Shaping a nanobody against an AlpA family regulator

A glutamate, flanked by isoleucine and serine, sits in a helical stretch near the C-terminus of the target, an AlpA family phage regulatory protein from Gammaproteobacteria. Every structure and binding verdict here comes from computation, not experiment.

Target sequence: MTSTRLLRIKQVQQLTSLSKSYIYQLCNQNQFPKSIPLVKGGTAVAWVESEIFAFIESRIKARDEGEV

Starting nanobody: QVQLQESGGGTVQPGGSLKLSCSAAPESSIKYYYMGWFRQAPGQEREFVAGIFGVLGTTYYADSVKGRFTISRDNAMNAVYLQMNSVKAEDTAVYYCAAAEVTIGFRPGLKPDYWGQGTQVTVSS

Here is the predicted structure of the unmutated complex.
């Protein structure tokens, strides 16, 4: 079993330690996991939790490899 | 290229226990990978069993094994393990160790990039 959990912007900020504006900036630059619109035509979005964890893991690896 | 080798398969009675091991070649540090176990019974598609993800070590389980199987990892040994408890006849399959690189958009259960050769587990009385 793998439960898919969706995270709202405040949870994403807590997990990544990024500011709200910076998260949206990275999204616009295709440098962050893509958000999911929660309703058609609405502005509310969420992120898949596992994709946020994958982002965090990529930053840890980059630091350890000296690429950051 | 991650080279994986499974071991520990065999015959076990229903309700019994078995521990599978997967070693990665030392060139590939597994702590940065998604490591997982998949299984394939005759005539069936390969199905996800359990996974362990990245440096943080987040674990995931298929519903069919949750509470019975435990995935673990030893980064110093560059190895991943599957502890199988309370096994059932339905657990009979070839078990594959698998690895995927951590990328943006990765999700547990997607097909991994690297596979071992498999080890047979047979549950029989």
């Amino acid at each position: 079993m793998t439960s898919t959990r969706l995270l709202r912007i405040k949870q994403v900020q807590q997990l990544t330690s990024l500011s709200k504006s910076y998260i949206y900036q990275l999204c616009n630059q295709n440098q962050f996991p893509k958000s999911i619109p929660l309703v058609k035509g609405g502005t509310a979005v969420a992120w898949v939790e596992s994709e946020i964890f994958a982002f965090i893991e990529s930053r840890i690896k980059a630091r350890d490899e000296g690429e950051v | 290229q991650v080279q994986l080798q499974e071991s520990g398969g065999g015959t076990v009675q229903p309700g019994g226990s078995l521990k599978l091991s997967c070693s990665a070649a030392p060139e590939s540090s597994i702590k940065y990978y998604y490591m997982g176990w998949f299984r394939q019974a005759p005539g069936q598609e390969r199905e996800f069993v359990a996974g362990i993800f990245g440096v943080l070590g987040t674990t995931y389980y298929a519903d069919s094994v949750k509470g019975r199987f435990t995935i673990s990892r030893d980064n110093a040994m560059n190895a991943v393990y599957l502890q199988m408890n309370s096994v059932k006849a339905e657990d009979t399959a070839v078990y594959y160790c698998a690895a995927a690189e951590v990328t943006i958009g990765f999700r547990p259960g997607l097909k991994p990039d690297y596979w071992g050769q498999g080890t047979q587990v047979t549950v029989s009385s």

All mutations are in the nanobody, the binder, whose binding loops are CDR1, CDR2 and CDR3. Numbering runs sequentially along each chain, without an antibody scheme. Each design is built from and compared with the reference, the best design so far. The first reference is the starting nanobody, which cannot be placed reliably on the target.

What does p.Tyr60Glu + p.Ile104Val + p.Gly105Ala do, with one change in CDR2 and two in CDR3?

Result: The design ranks worse. It trades an aromatic ring for a negative charge, shortens a hydrophobic side chain and restricts a flexible glycine. Neither version docks convincingly, so contacts cannot explain the decline.

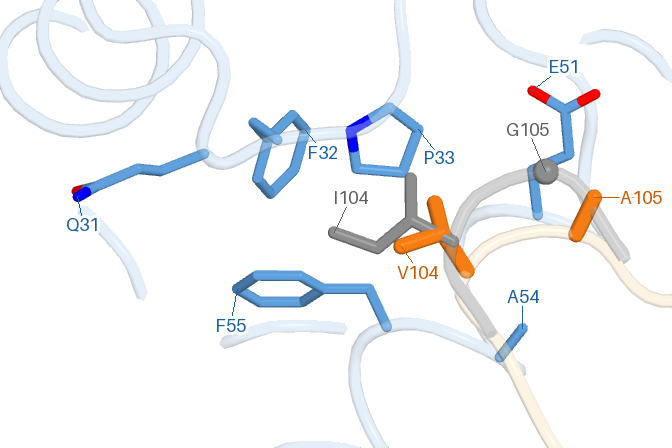
Close-up of p.Ile104Val + p.Gly105Ala near target Phe32, Pro33 and Phe55, with old side chains gray, new ones orange and target residues blue. Each close-up shows one of several predicted models, with close polar atoms joined by dashes; only those that persist from model to model count as bonds in the text.

How does p.Gly54Glu + p.Thr103Met + p.Ile104Leu, again spanning CDR2 and CDR3, compare?

Result: Binding is predicted to be worse. CDR2 gains a charge and CDR3 becomes more hydrophobic, but the placement remains uncertain and no single mutation can be blamed.

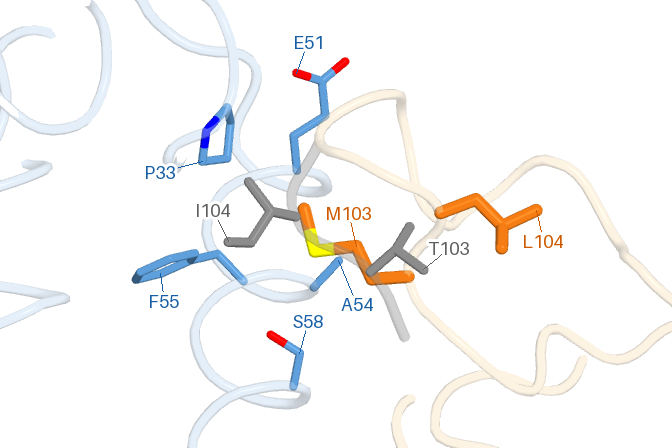
Shown are p.Thr103Met + p.Ile104Leu and target Pro33, Phe55 and Ser58, with the old binder laid onto the new pose.

What happens with p.Val55Tyr + p.Ile104Asn, an aromatic ring in CDR2 and an amide in CDR3?

Result: The combination is predicted to be deleterious. Two branched hydrophobic side chains are replaced, and there is still no dependable pose from which to read a cause.

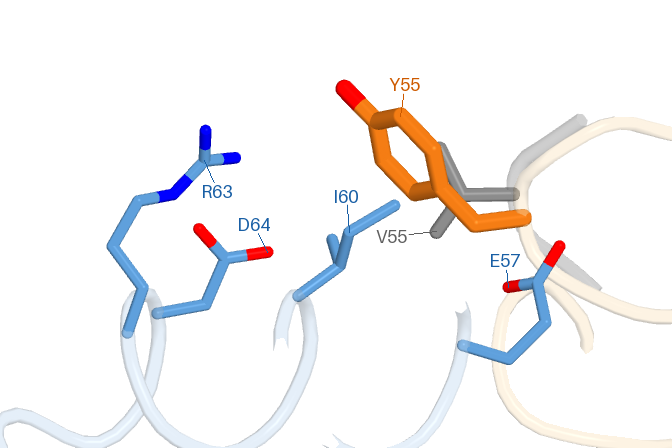
The p.Val55Tyr site with target Glu57, Ile60, Arg63 and Asp64.

And p.Ile104Thr alone, in CDR3?

Result: It ranks worse. Threonine keeps the branching but is smaller and more polar. The decline belongs to this mutation, though its structural basis is unknown. The starting nanobody remains the reference.

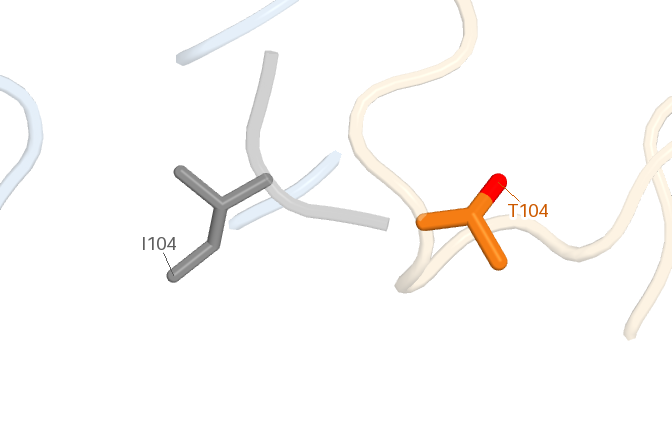
The p.Ile104Thr site, with the old binder laid onto the new pose and no target residue close enough to draw.

What follows from p.Thr58Pro in CDR2?

Result: The modelled interface improves, and this design becomes the reference. A credible pose appears, with binder Pro58 resting against target Phe53. Proline offers a nonpolar ring to the aromatic face and restricts the backbone, which may steady CDR2.

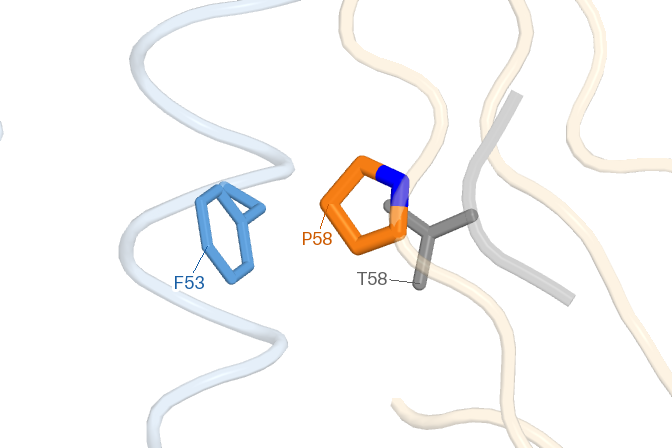
The p.Thr58Pro site beside target Phe53.

How does p.Phe53Leu + p.Leu56Ile + p.Pro108Phe fare, altering CDR2 twice and CDR3 once?

Result: It is predicted to bind worse and is set aside. In the reference, binder Phe53 lies against target Ser50, Phe53, Ala54 and Glu57. Binder Leu56 meets target Phe53, Ile56, Glu57 and Ile60 and makes a backbone hydrogen bond to Glu57, while binder Pro108 touches target Ser50. The variant has no reliable pose. All the replacements are hydrophobic, so shape may matter as much as greasiness.

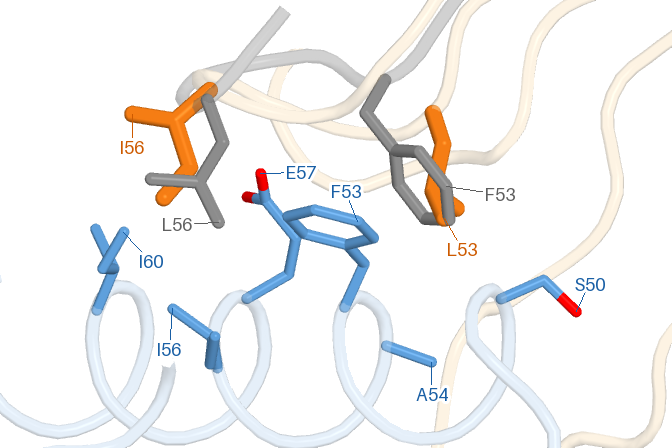
Shown are p.Phe53Leu + p.Leu56Ile with target Phe53, Ala54, Ile56, Glu57 and Ile60.

What is the effect of p.Val102Ile + p.Arg107Pro + p.Gly109Ser, all in CDR3?

Result: The set is expected to enhance affinity and is carried forward. Binder Val102 meets only target Ala54, whereas Ile102 also reaches Glu57 and Ser58 and forms a backbone hydrogen bond to Lys61. Binder Pro107 and Ser109 make no lasting contact, so Arg107's salt bridge to target Glu51 and Gly109's faint touch on target Thr2 disappear.

The pose shifts as well. Binder Glu101 gains a salt bridge to target Lys61, and binder Phe48 and Tyr60 meet target Met1 and Glu49, respectively. Binder Lys66, Phe106 and Pro108 leave target Ser3, Ala54 and Ser50, respectively. The new seating seems to outweigh these losses, though no mutation is isolated.

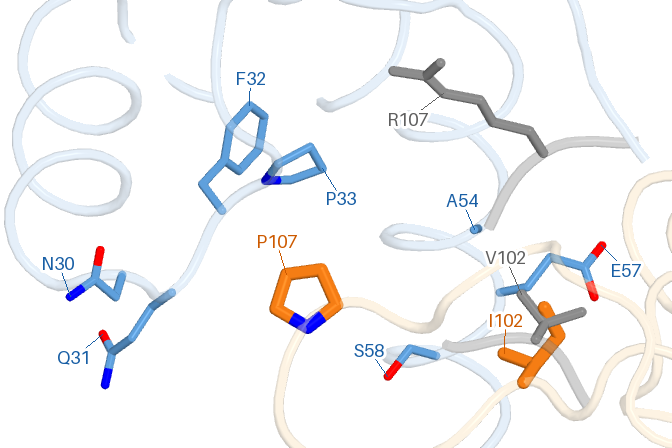
Shown are p.Val102Ile + p.Arg107Pro with target Phe32, Ala54, Glu57 and Ser58.

What about p.Phe53Met + p.Leu56Phe in CDR2?

Result: The modelled interface deteriorates sharply. Binder Phe53 and Leu56 normally cover the patch around target Phe53 and Glu57. With a flexible chain replacing the ring and a ring replacing the leucine, the pose becomes unreliable. The patch probably needs a particular fit, and the reference stands.

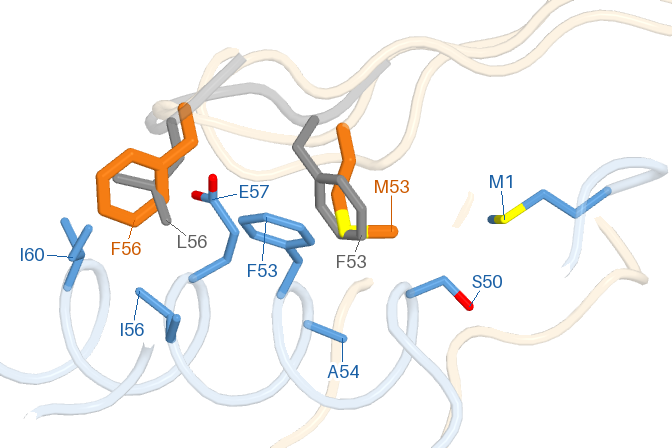
Shown are p.Phe53Met + p.Leu56Phe with target Ser50, Phe53, Ile56, Glu57 and Ile60.

How does p.Pro58Thr + p.Ile102Val + p.Pro107Arg behave, restoring starting residues in CDR2 and CDR3?

Result: It ranks far worse and is dropped. Binder Thr58 still touches target Phe53, so that contact alone cannot explain proline's earlier benefit. Binder Val102 keeps target Glu57 and the hydrogen bond to Lys61 but loses Ala54 and Ser58. Binder Arg107 merely grazes target Asn30 and Phe32, without regaining its salt bridge. Binder Phe53, Val55 and Tyr60 also lose contacts, suggesting a general loosening.

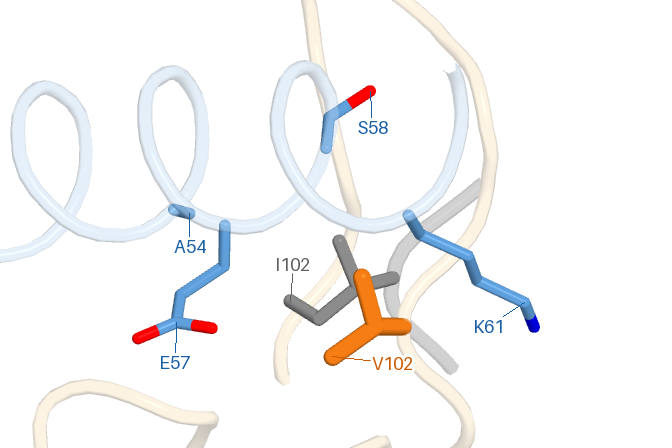
The p.Ile102Val site with target Ala54, Glu57, Ser58 and Lys61.

What comes of p.Phe106Gly + p.Pro108Tyr, removing one aromatic ring from CDR3 and adding another?

Result: The pair is predicted to be beneficial and gives the new reference. Binder Pro108 touches only target Ala54, but Tyr108 spreads across Phe32, Pro33, Ala54 and Phe55, a nonpolar surface well suited to a ring. Binder Gly106 gives up Phe106's contact with target Asn30 and may lend the loop room to turn. The gain comes despite lost backbone hydrogen bonds from binder Thr103 and Ile104 to target Ser58. Tyrosine is the plausible driver, but it is not tested alone.

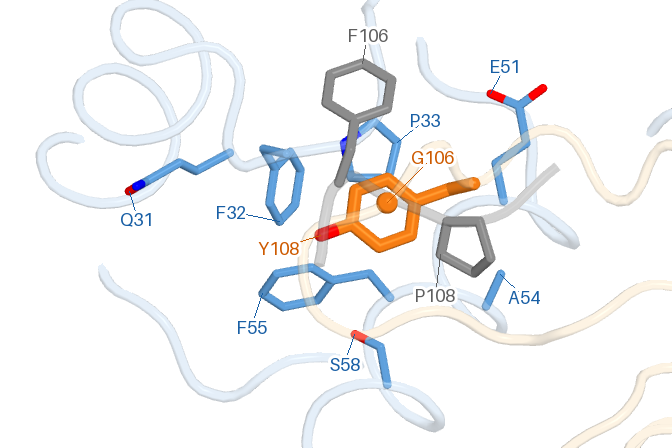
Shown are p.Phe106Gly + p.Pro108Tyr with target Phe32, Pro33, Ala54 and Phe55.

Where does p.Ser29Asn + p.Tyr33Phe + p.Ile104Val land, with two changes in CDR1 and one in CDR3?

Result: It ranks about the same, so the reference stays. Binder position 29 has no stable contact either way, position 33 brushes target Glu57 with or without its hydroxyl, and Val104 meets target Lys61 and Ala62 as isoleucine does. Binder Phe38 leaves target Met1 at little apparent cost.

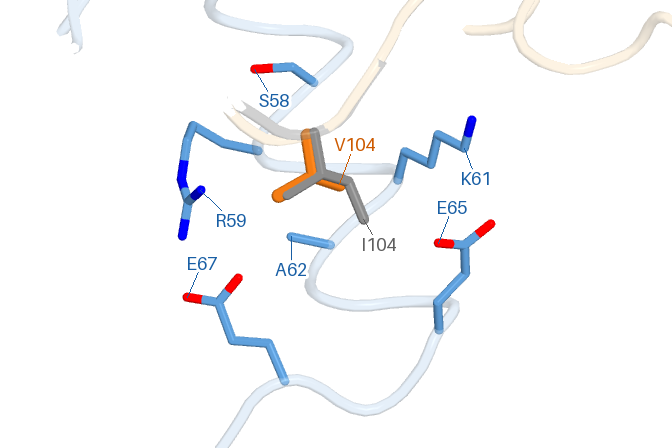
The p.Ile104Val site with target Ser58, Lys61, Ala62 and Glu65.

What does p.Phe53Leu + p.Leu56Gly + p.Thr103Asn bring to CDR2 and CDR3?

Result: A large drop in affinity is expected, and the design is discarded. Binder Leu53 keeps most of phenylalanine's partners but misses target Ser50. Binder Gly56 loses all of leucine's contacts, and neighbouring Val55 stops packing against target Glu57 and Ile60. Binder Asn103 skims target Ser58, where threonine also skims Lys61. A new contact between binder Tyr108 and target Glu51 does not compensate. Stripping hydrophobic bulk from CDR2 is the likeliest cause.

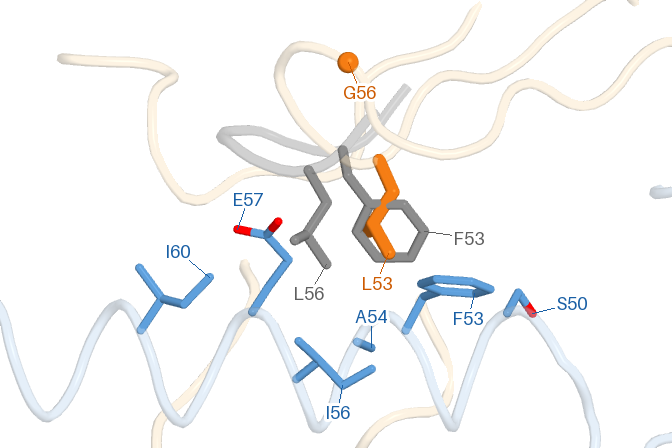
Shown are p.Phe53Leu + p.Leu56Gly with target Ser50, Phe53, Ile56, Glu57 and Ile60.

How does p.Tyr32Val + p.Val55Asp + p.Leu110Phe perform, with one mutation in each CDR?

Result: It is predicted to bind far worse and is not kept. In the reference, binder Tyr32 lies against target Lys61 and Asp64 and hydrogen-bonds to the latter. Binder Val55 contacts target Glu57 and Ile60, and binder Leu110 fits against target Ser50 and Ala54. No trustworthy pose survives. Valine lacks tyrosine's reach and hydroxyl, aspartate brings negative charge toward target Glu57, and phenylalanine may crowd its site. Any of these could contribute.

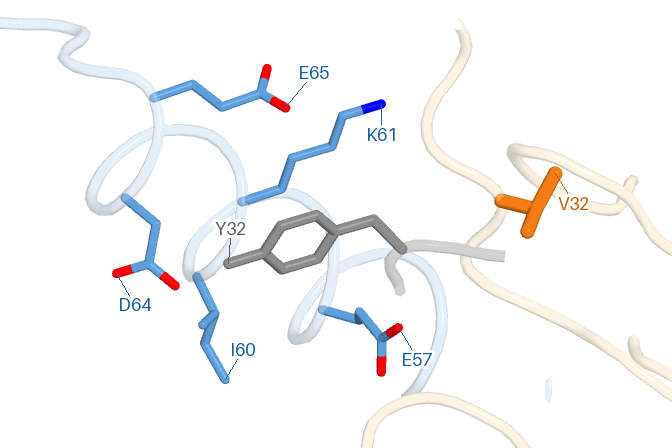
The p.Tyr32Val site with target Glu57, Lys61 and Asp64, the variant laid onto the earlier pose.

What happens with p.Phe53Ser + p.Val55Arg in CDR2, joined by p.Pro112Leu in CDR3?

Result: The modelled interface deteriorates, leaving the reference unchanged. Binder Ser53 only grazes target Ser50 and Phe53. Binder Arg55 keeps the backbone hydrogen bond to target Glu57 and forms a salt bridge with Asp64, but loses valine's packing and approaches the like-charged Arg63. Binder Leu112 drops proline's contact with target Met1, as do framework Phe38 and Phe48. New contacts from binder Pro58 and Tyr60 near target Glu49 apparently cannot repay the lost packing.

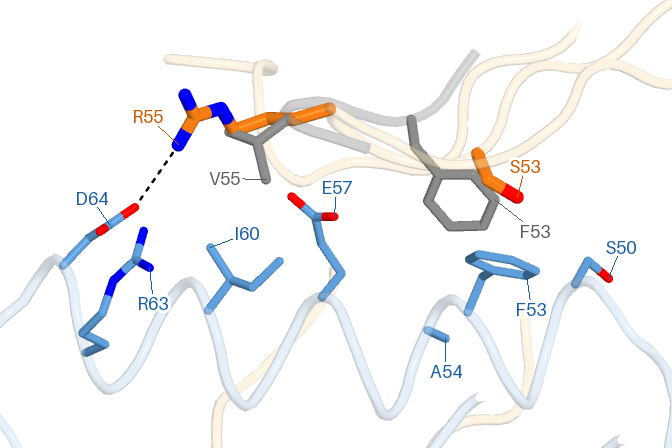
Shown are p.Phe53Ser + p.Val55Arg with target Phe53, Glu57, Ile60, Arg63 and Asp64.

What does p.Ile104Val do by itself in CDR3?

Result: It is predicted to be neutral and is not adopted. Both side chains lie against target Lys61 and Ala62, so isoleucine's extra carbon seems dispensable.

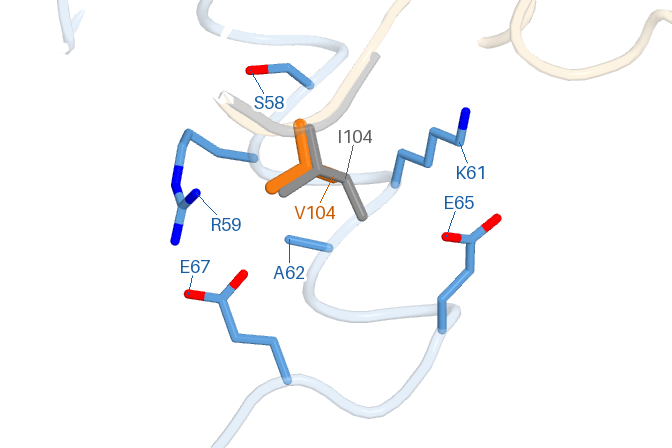
The p.Ile104Val site with target Ser58, Arg59, Lys61 and Ala62.

How does the CDR2 pair p.Val55Met + p.Tyr60Ile compare?

Result: It ranks far worse, and the reference holds. Binder Met55 retains valine's contacts with target Glu57 and Ile60. Binder Tyr60, however, hydrogen-bonds to target Glu49 and leans on Ser50, whereas Ile60 touches only Met1, in a different pose. Losing the tyrosine is the more likely cause, though methionine is not cleared.

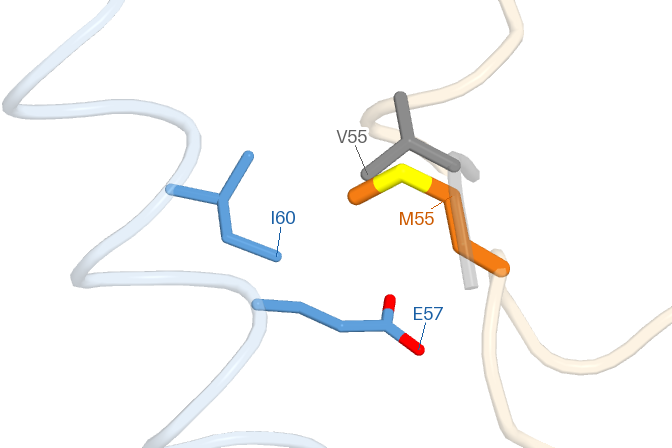
The p.Val55Met site with target Glu57 and Ile60.

What is the effect of p.Ser28Ile + p.Ser29Asn + p.Tyr33Phe, all in CDR1?

Result: The design is predicted to bind better and becomes the reference. None of the new side chains holds a steady contact, and position 33 no longer brushes target Glu57. Elsewhere, binder Lys31 gains a salt bridge to target Asp64 and binder Gly57 a backbone hydrogen bond to target Glu57, while binder Leu56 loses its packing against target Ile56 and Glu57. The benefit appears indirect, perhaps through loop shape. Because the other two mutations appear in an earlier neutral design, binder Ile28 is a candidate, though it is never tested alone.

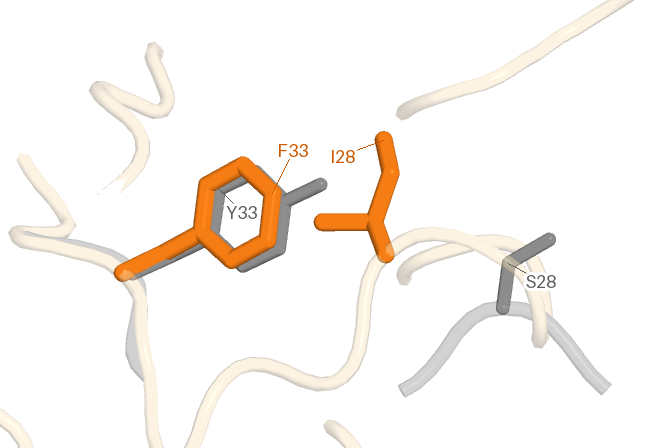
The p.Ser28Ile + p.Tyr33Phe sites, with no target residue close enough to draw.

This design is the best overall. It ranks far better than the start and has a confidently predicted interface, carrying p.Ser28Ile + p.Ser29Asn + p.Tyr33Phe + p.Thr58Pro + p.Val102Ile + p.Phe106Gly + p.Arg107Pro + p.Pro108Tyr + p.Gly109Ser.

Final nanobody: QVQLQESGGGTVQPGGSLKLSCSAAPEINIKYFYMGWFRQAPGQEREFVAGIFGVLGPTYYADSVKGRFTISRDNAMNAVYLQMNSVKAEDTAVYYCAAAEITIGGPYSLKPDYWGQGTQVTVSS

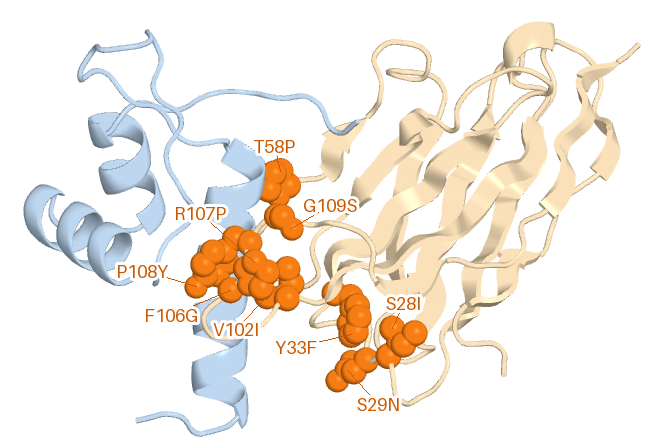
The whole final complex, with the target pale blue, the binder pale orange and side chains that differ from the start as orange spheres.

The predictions favor a binder that cradles target Glu57 with backbone hydrogen bonds from CDR2 positions 54 to 57 and covers the surrounding helix with well-fitted nonpolar side chains. These are an aromatic ring at binder 53 and proline at 58 against target Phe53, valine at 55 and leucine at 56 against target Ile60, and isoleucine at 102 and leucine at 110 around target Ala54. Tyrosine at binder 108 suits target Phe32, Pro33 and Phe55, while binder 104 accepts isoleucine or valine.

Around this core, the models favor polar partners: binder Tyr60 for target Glu49, binder Glu101 for target Lys61, and binder Lys31 and Tyr32 for target Asp64. They disfavor designs that shrink or reshape binder 53 and 56, put a charge at 55, or remove the tyrosines at 32 and 60, although these lessons all come from combined mutations. A salt bridge bought at the cost of close packing appears to be a poor trade on this target.